Designing a nanobody against a lipoyl-binding domain

The target is a lipoyl-binding domain-containing protein from Pseudomonadota: MSEIELRSDVTGSVWRVLLKEGDAVDEDQSLMILESMKMEIPLAASESGRIARILVQEGDAIREGQVVAVLEV

The starting nanobody, numbered sequentially rather than by an antibody scheme: QLQLQESGPGLVKPSETLSLTCTVSGGSVSSRGYFWGWIRQPPGKGLEWIGHILENVYTDYEPSLENRVTISVDTSKNQFSLKLSSVTAADTAVYYCAREKGRGYYDHRGQGTLVTVSS

Co-folded model of the target and the binder:
């Protein structure tokens, strides 16, 4: 069992968190929506697995490269 | 190649519900990570964002329209739709469906369909 980190591609904020810790997730399924410069940018799982941790909440400021979630794969 | 096509009645009576469908071809309405939205342009005015839906369930609507708008997806027909209730003449516009990257920021848009609200 391995963990992978999901990172923001943008500096901005967390608009919506769509799933919670413990939820199963499919590859390419969005688990949160980020906002940068009026764009809504879905953050998707890179692999199918289970959400081990969600490290941010709606409204949080985030930076490009910041780890926002951890998947168990 | 992705194409979007609006369909629905061009004339709607006041107080009734405006109902439009967008048919997606050359792609899937179920594709993850895409917003499917509706935008309109009233005569002589700029574009107005109505709302969009992500992954068939997560909706967001323009606050001034929120109480009258429903956007939904029919995956079996590869379509998404707009219902706007209790229409008035102010709802007369060219309506566009779109695949969006943010509110009103689209990378694909339909040709548009004029809907007139009139007795």
């Amino acid at each position: 069992m391995s963990e992978i980190e999901l990172r923001s591609d943008v500096t901005g904020s967390v608009w919506r968190v769509l799933l919670k810790e413990g939820d199963a997730v499919d590859e390419d399924q969005s688990l949160m929506i980020l906002e940068s410069m009026k764009m809504e940018i879905p953050l998707a799982a890179s692999e199918s697995g289970r959400i081990a941790r969600i490290l941010v909440q709606e409204g949080d400021a985030i930076r490009e490269g910041q780890v926002v979630a951890v998947l168990e794969v | 190649q992705l194409q979007l096509q609006e369909s629905g009645p061009g004339l709607v009576k006041p107080s009734e519900t405006l109902s439009l469908t967008c048919t997606v071809s050359g792609g899937s309405v179920s594709s993850r990570g895409y917003f499917w939205g509706w935008i309109r342009q009233p005569p002589g005015k700029g574009l107005e964002w109505i709302g969009h839906i992500l992954e068939n369930v997560y909706t967001d609507y323009e606050p001034s329209l929120e109480n009258r708008v429903t956007i939904s997806v029919d995956t079996s027909k590869n379509q998404f739709s707009l219902k706007l209730s209790s229409v008035t003449a102010a709802d007369t516009a060219v309506y566009y469906c779109a695949r969006e990257k943010g509110r009103g920021y689209y990378d694909h848009r339909g040709q548009g369909t004029l809907v007139t609200v009139s007795s």

Every structure and binding outcome here is a computed prediction, and nothing has been measured.

Problem: The first variant makes R32Y and K101R. The binder's Arg32, in CDR1, rests against target Asp28, while its Lys101, in CDR3, touches target Met39 and shares a backbone hydrogen bond with Glu40. What happens?

Solution: The modelled interface improves, and this variant becomes the running best. Tyr32 hydrogen-bonds to target Asp26 and lies along Asp26, Asp28 and Gln29, whereas Arg101 only grazes Glu40. Binder Tyr58 gains a hydrogen bond to Glu40 as Phe35 loses touch with it. A hydroxyl-bearing ring may suit this polar target loop, but the two substitutions are not separated here.

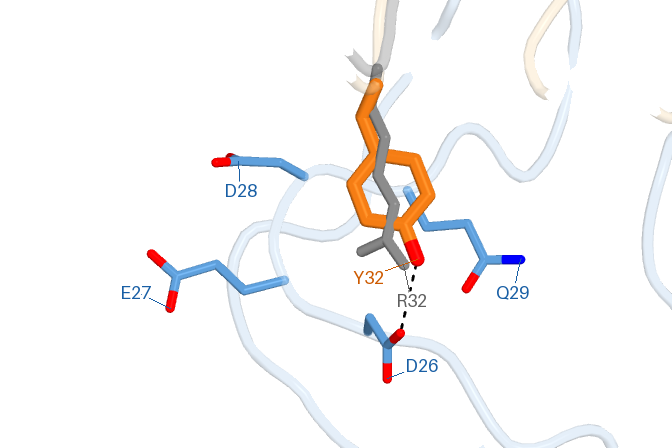
R32Y beside target Asp26, Glu27, Asp28 and Gln29, with the old side chain gray, the new one orange and target residues blue. Here and below, any dashes link polar atoms that lie close in one sampled model; the text goes by what most predictions agree on, which may be fewer bonds.

Problem: Binder Tyr32 lies along the target's Asp26 loop, and Leu54, in CDR2, meets target Ile33 and Pro42. How do Y32R and L54Y fare together?

Solution: The variant is predicted to bind far worse and is dropped. It cannot be placed reliably on the target, so there are no new contacts from which to apportion blame.

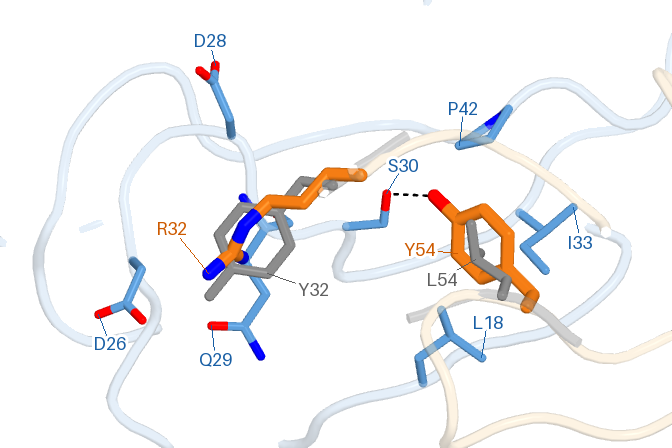
Y32R and L54Y with target Leu18, Asp26, Asp28, Gln29, Ser30, Ile33 and Pro42.

Problem: L54I reshapes the binder side chain beside target Ile33 and Pro42, and D60G removes a negative charge close to target Glu40. What is the net effect?

Solution: The pair is predicted to be strongly deleterious, leaving no trustworthy binding mode, and the running best stands. Any relief of repulsion may be outweighed by isoleucine's branching near the backbone or by glycine's flexibility.

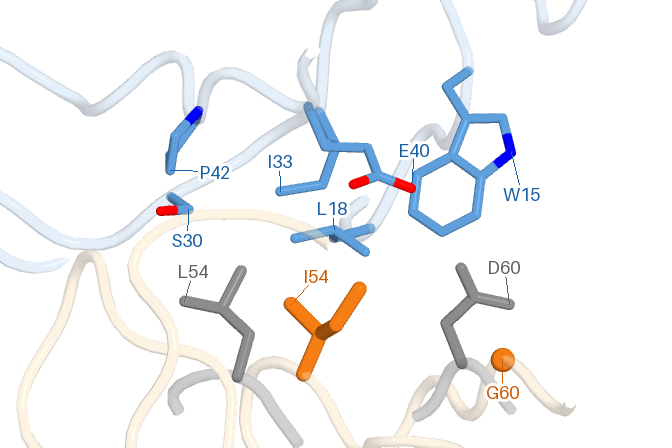
L54I and D60G with target Trp15, Leu18, Ser30, Ile33, Glu40 and Pro42.

Problem: Glu100, in the binder's CDR3, makes no lasting contact with the target. What does E100S do?

Solution: It is predicted to improve binding and joins the running best. Ser100 has no stable contact either, but binder Arg103 gains a salt bridge to target Asp9 and touches Ile41. Binder Leu54 and Tyr105 ease away from target Ile33 and Met39, respectively. The benefit seems indirect, perhaps from a resettled CDR3 or less negative charge facing an acidic target.

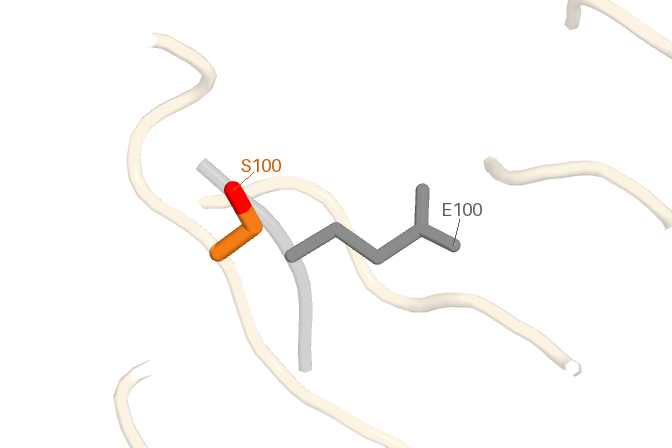
E100S, with no target residue near enough to draw.

Problem: The binder's Phe35 leans on target Pro42. What follows when F35Y adds a hydroxyl to its ring?

Solution: The modelled interaction gets much weaker, so Phe35 stays. Tyr35 keeps Pro42 and hydrogen-bonds to target Glu40, but binder His52 loses its own hydrogen bond to Glu40, and Tyr58 loses its packing against target Trp15 and Glu40. The added bond appears to disrupt a better arrangement.

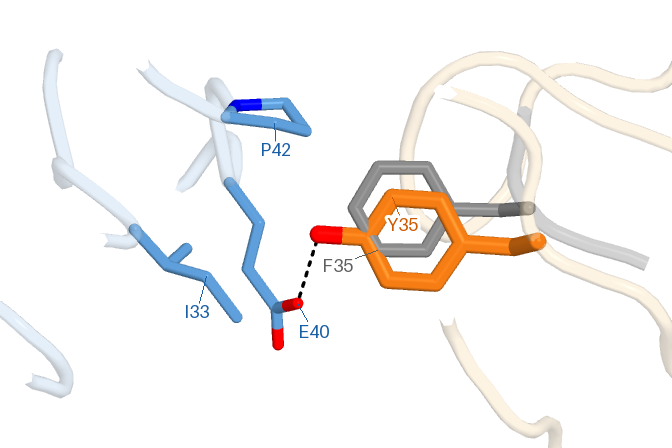
F35Y with target Ile33, Glu40 and Pro42.

Problem: Binder Tyr58 hydrogen-bonds to target Trp15 and Glu40, nestling against both as well as Arg16, Leu18 and Ile33. Binder Gly104 brushes target Met39. What comes of Y58D with G104Y?

Solution: The modelled interface deteriorates sharply, no dependable pose emerges, and neither substitution is kept. Aspartate probably cannot cover these strand residues as a ring does, and it may repel Glu40, though bulk at position 104 could also contribute.

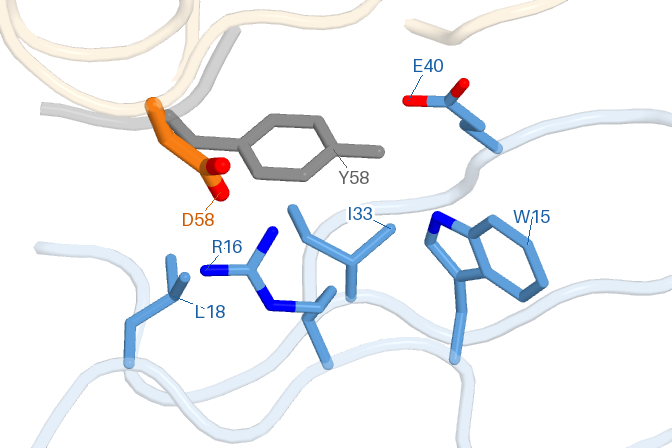
Y58D overlaid on the earlier pose, with target Trp15, Arg16, Leu18, Ile33 and Glu40.

Problem: Binder Tyr32 hydrogen-bonds to target Asp26 and also touches Asp28 and Gln29. How does this acidic loop respond to Y32R alone?

Solution: The substitution is predicted to impair binding greatly, and Tyr32 remains. Arg32 forms a salt bridge with Asp26 and still meets Asp28 and Gln29, but packing shifts elsewhere, with losses that include binder Tyr58 against target Trp15. The ring's fit apparently matters more here than an opposite charge.

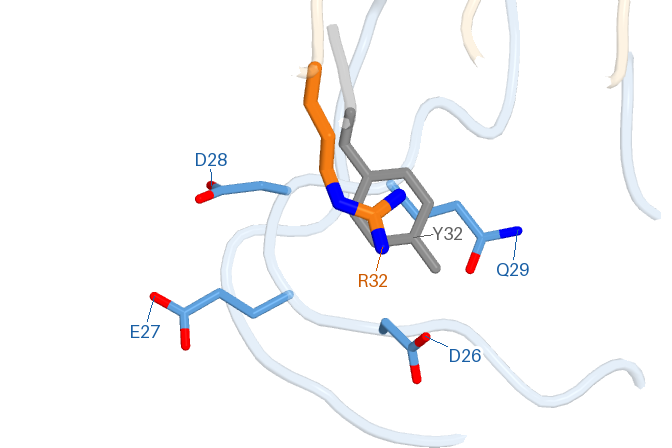
Y32R with target Asp26, Glu27, Asp28 and Gln29.

Problem: The binder's Gly102 and Gly104 lightly touch target Glu40 and Met39, respectively. What if G102R and G104R put arginines in both places?

Solution: This variant is predicted to bind much worse and is set aside. Arg102 only skims Met39 and Glu40, and Arg104 finds no regular partner. Binder Leu54 gains packing, but Tyr58 loses it at target Trp15 and Glu40. The glycines may permit a CDR3 shape that large side chains disturb.

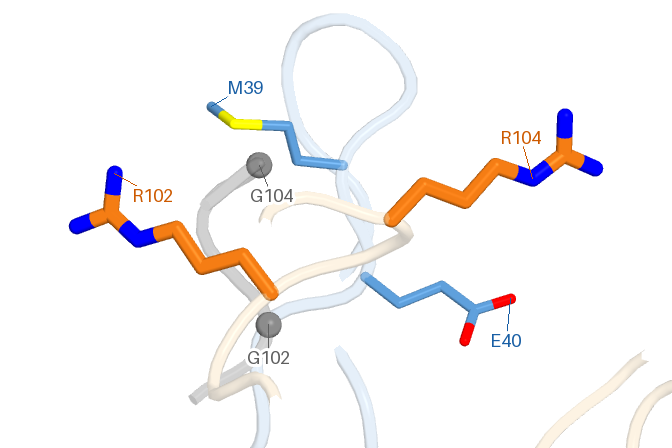
G102R and G104R with target Met39 and Glu40.

Problem: In CDR2, His52 hydrogen-bonds to target Glu40, and Glu55 to both the backbone and side chain of target Ser30. Where do H52V and E55Q lead?

Solution: Together they are predicted to be highly deleterious, and the running best is unchanged. The binder's placement becomes uncertain. Valine's side chain cannot replace the histidine's hydrogen bond, and glutamine is a weaker acceptor than glutamate, so either could be responsible.

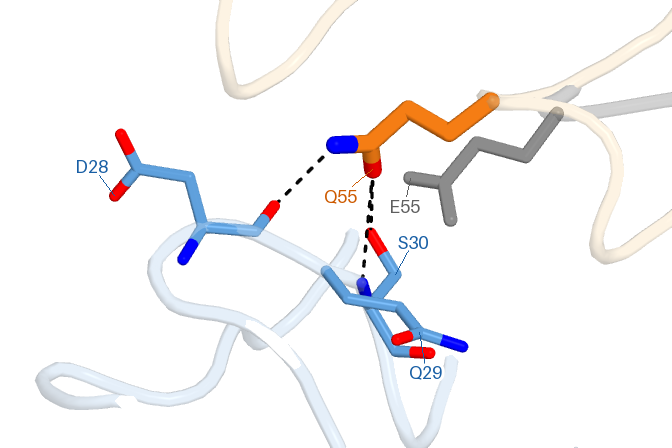
E55Q with target Asp28, Gln29 and Ser30.

Problem: The binder's Asp60 sits against target Glu40, acid beside acid. What does reversing its charge with D60R bring?

Solution: The modelled interaction gets stronger, and Arg60 enters the running best. It forms salt bridges with target Glu35 and Glu40 and lies against Trp15. Repulsion has probably become attraction, with a side chain long enough to reach both carboxylates.

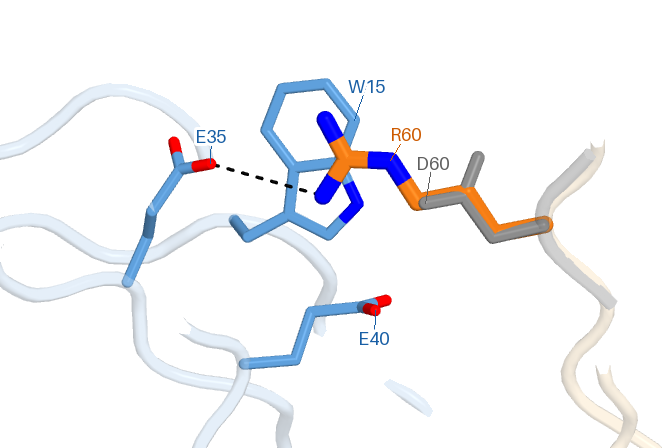
D60R with target Trp15, Glu35 and Glu40.

Problem: Binder Tyr32 and Glu55 hold the same target loop, at Asp26 and Ser30. With Arg60 in place, how do Y32R and E55Q perform?

Solution: The modelled interface deteriorates markedly, and both are discarded. Arg32 makes a salt bridge to target Asp28 and touches Ala44, while Gln55 hydrogen-bonds to Ser30 and the Asp28 backbone. However, binder Arg60 loses its bridge to target Glu35, and Arg103 its backbone bond to Glu40. The new loop contacts may come at the price of a shifted binder.

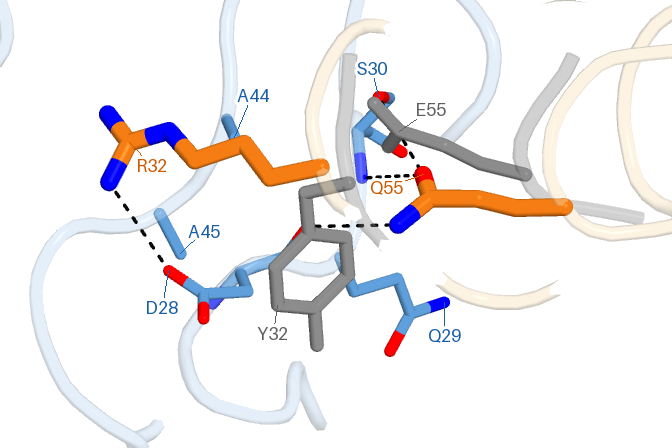
Y32R and E55Q, the old binder overlaid on the new pose, with target Asp28, Gln29, Ser30, Ala44 and Ala45.

Problem: The binder's Arg101 just reaches target Pro42. Does restoring the starting residue with R101K matter?

Solution: The substitution is predicted to be roughly neutral, and the running best keeps Arg101. Lys101 touches Pro42 just as faintly, and binder Leu54 regains packing against target Ile33. Either basic residue seems to serve, which suggests that Tyr32 supplies the first variant's gain.

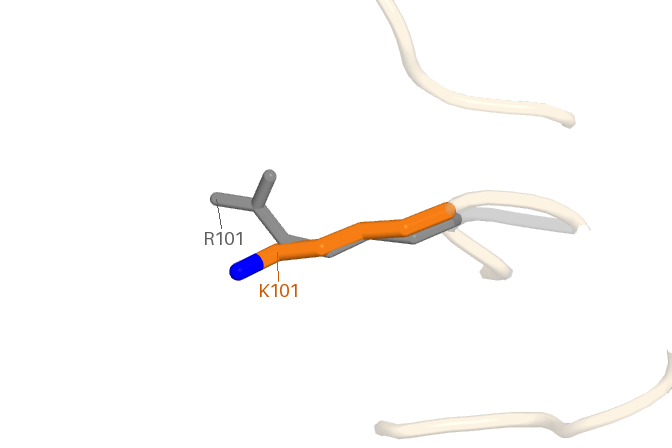
R101K, with no target residue within drawing distance.

Problem: Binder Leu54 now makes only glancing contact with target Leu18, Ser30, Ile33 and Pro42. What is the effect of L54N?

Solution: It is predicted to impair binding severely, with no credible pose, so leucine is retained. A polar amide may be costly to bury against this largely hydrophobic patch. Shape could matter too, since the tyrosine and isoleucine variants also lose their pose, although each carries a second substitution.

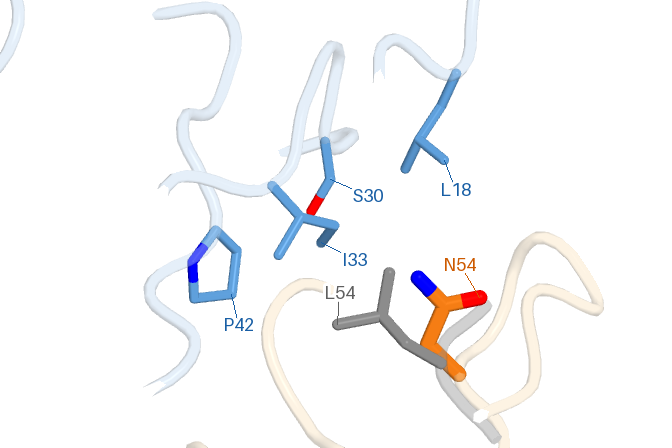
L54N overlaid on the earlier pose, with target Leu18, Ser30, Ile33 and Pro42.

Problem: Binder Glu55 both rests against and hydrogen-bonds to target Ser30. How does the hydrophobic replacement E55L compare?

Solution: The modelled interaction gets far weaker, and Glu55 stays. Leu55 keeps no consistent contact with the target, most likely because its side chain cannot accept hydrogen bonds from Ser30.

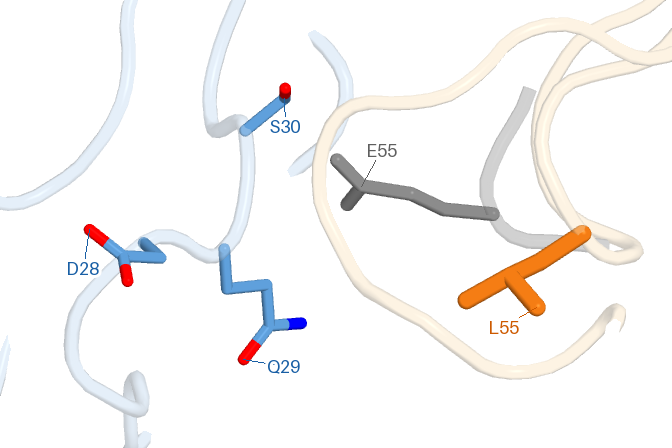
E55L with target Asp28, Gln29 and Ser30.

Problem: R101L removes the charge from binder Arg101, which only grazes target Pro42. What should we expect?

Solution: The variant is predicted to bind far worse and is not kept. Leu101 still grazes Pro42, but binder Arg103 loses its backbone hydrogen bond to target Glu40. Since lysine is tolerated, a long, positive side chain may support the shape of CDR3 or complement the target's overall charge.

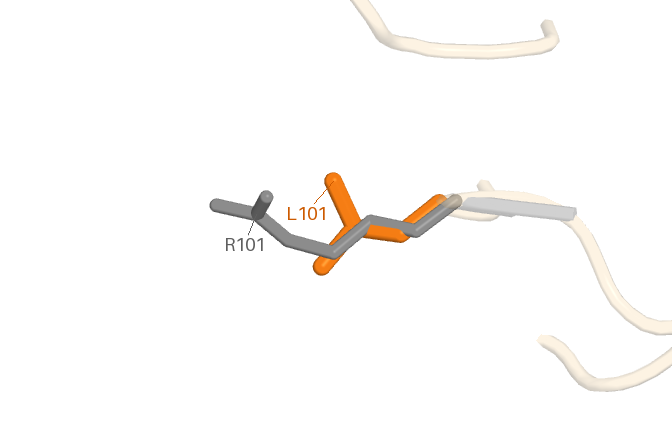
R101L, with no target residue close enough to show.

Problem: Binder Leu54 skirts target Leu18, Ser30, Ile33 and Pro42, while Tyr58 spans Trp15, Arg16, Leu18, Ile33 and Glu40. What do L54F and Y58R do together?

Solution: They are predicted to be strongly deleterious, and the running best holds. Without a reliable pose the cause is uncertain. Phenylalanine may crowd the patch, while arginine gives up the aromatic ring and could be repelled by target Arg16.

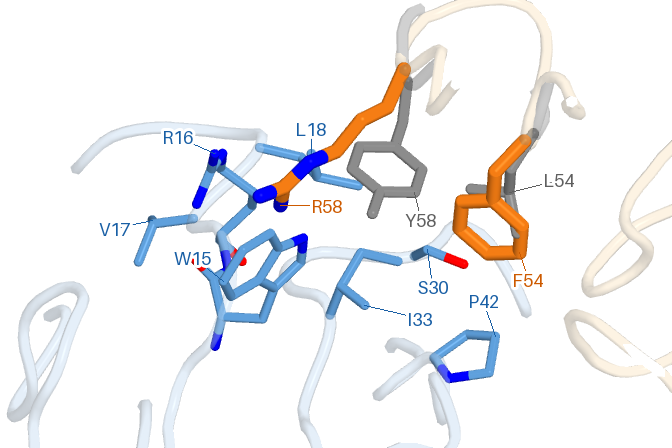
Y58R and L54F overlaid on the earlier pose, with target Trp15, Arg16, Val17, Leu18, Ser30, Ile33 and Pro42.

Problem: Binder Arg60 pairs with target Glu35 and Glu40 and lies against Trp15. What happens when R60Q puts a neutral, polar side chain there?

Solution: The modelled interface deteriorates greatly, so Arg60 remains. Gln60 forms neither salt bridge and scarcely reaches Trp15 and Glu40. Arginine's advantage therefore seems to come from its charge and length, beyond simply removing an acid.

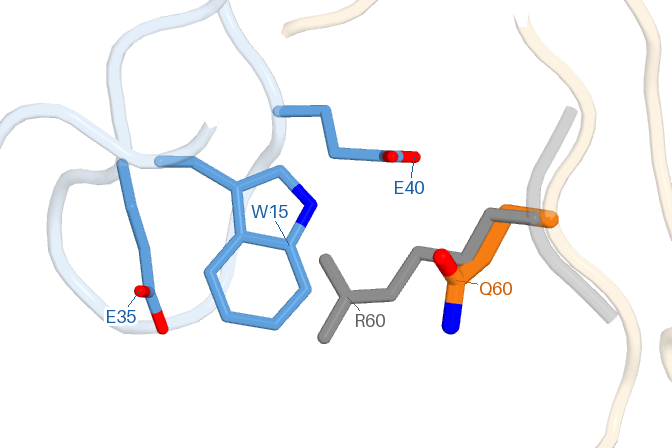
R60Q with target Trp15, Glu35 and Glu40.

The overall best design carries R32Y, D60R, E100S and K101R, and is predicted to bind far better than the start: QLQLQESGPGLVKPSETLSLTCTVSGGSVSSYGYFWGWIRQPPGKGLEWIGHILENVYTRYEPSLENRVTISVDTSKNQFSLKLSSVTAADTAVYYCARSRGRGYYDHRGQGTLVTVSS

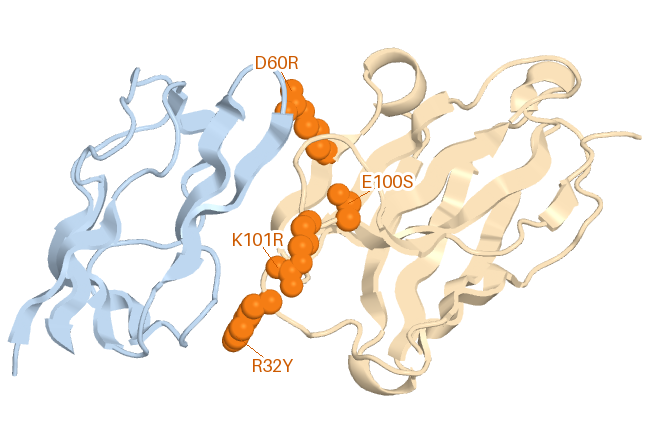
The final complex, with the target pale blue, the binder pale orange and side chains that differ from the start as orange spheres.

The predictions favor a binder that surrounds target Glu40 with partners: hydrogen bonds from His52 and Tyr58, a backbone bond from Arg103, and a salt bridge from Arg60, which also reaches target Glu35. On the neighboring strands, they favor binder Tyr58 spread over target Trp15, Arg16, Leu18 and Ile33, a plain phenyl ring at binder position 35 against Pro42, and leucine at 54 despite its light contacts. The target loop from Asp26 to Ser30 is best served by tyrosine at binder position 32 and a hydrogen-bond acceptor, glutamate, at 55. In CDR3, serine is preferred to glutamate at 100, and either arginine or lysine suits 101.

Single substitutions in the binder argue against arginine at 32, tyrosine at 35, asparagine at 54, leucine at 55 or 101, and aspartate or glutamine at 60. Combined ones caution, less specifically, against replacing Tyr58 or enlarging the glycines at 102 and 104. Although the target is acidic, the predictions do not reward positive charge everywhere, and they favor a new salt bridge or hydrogen bond when it leaves the contacts around target Trp15 and Glu40 intact.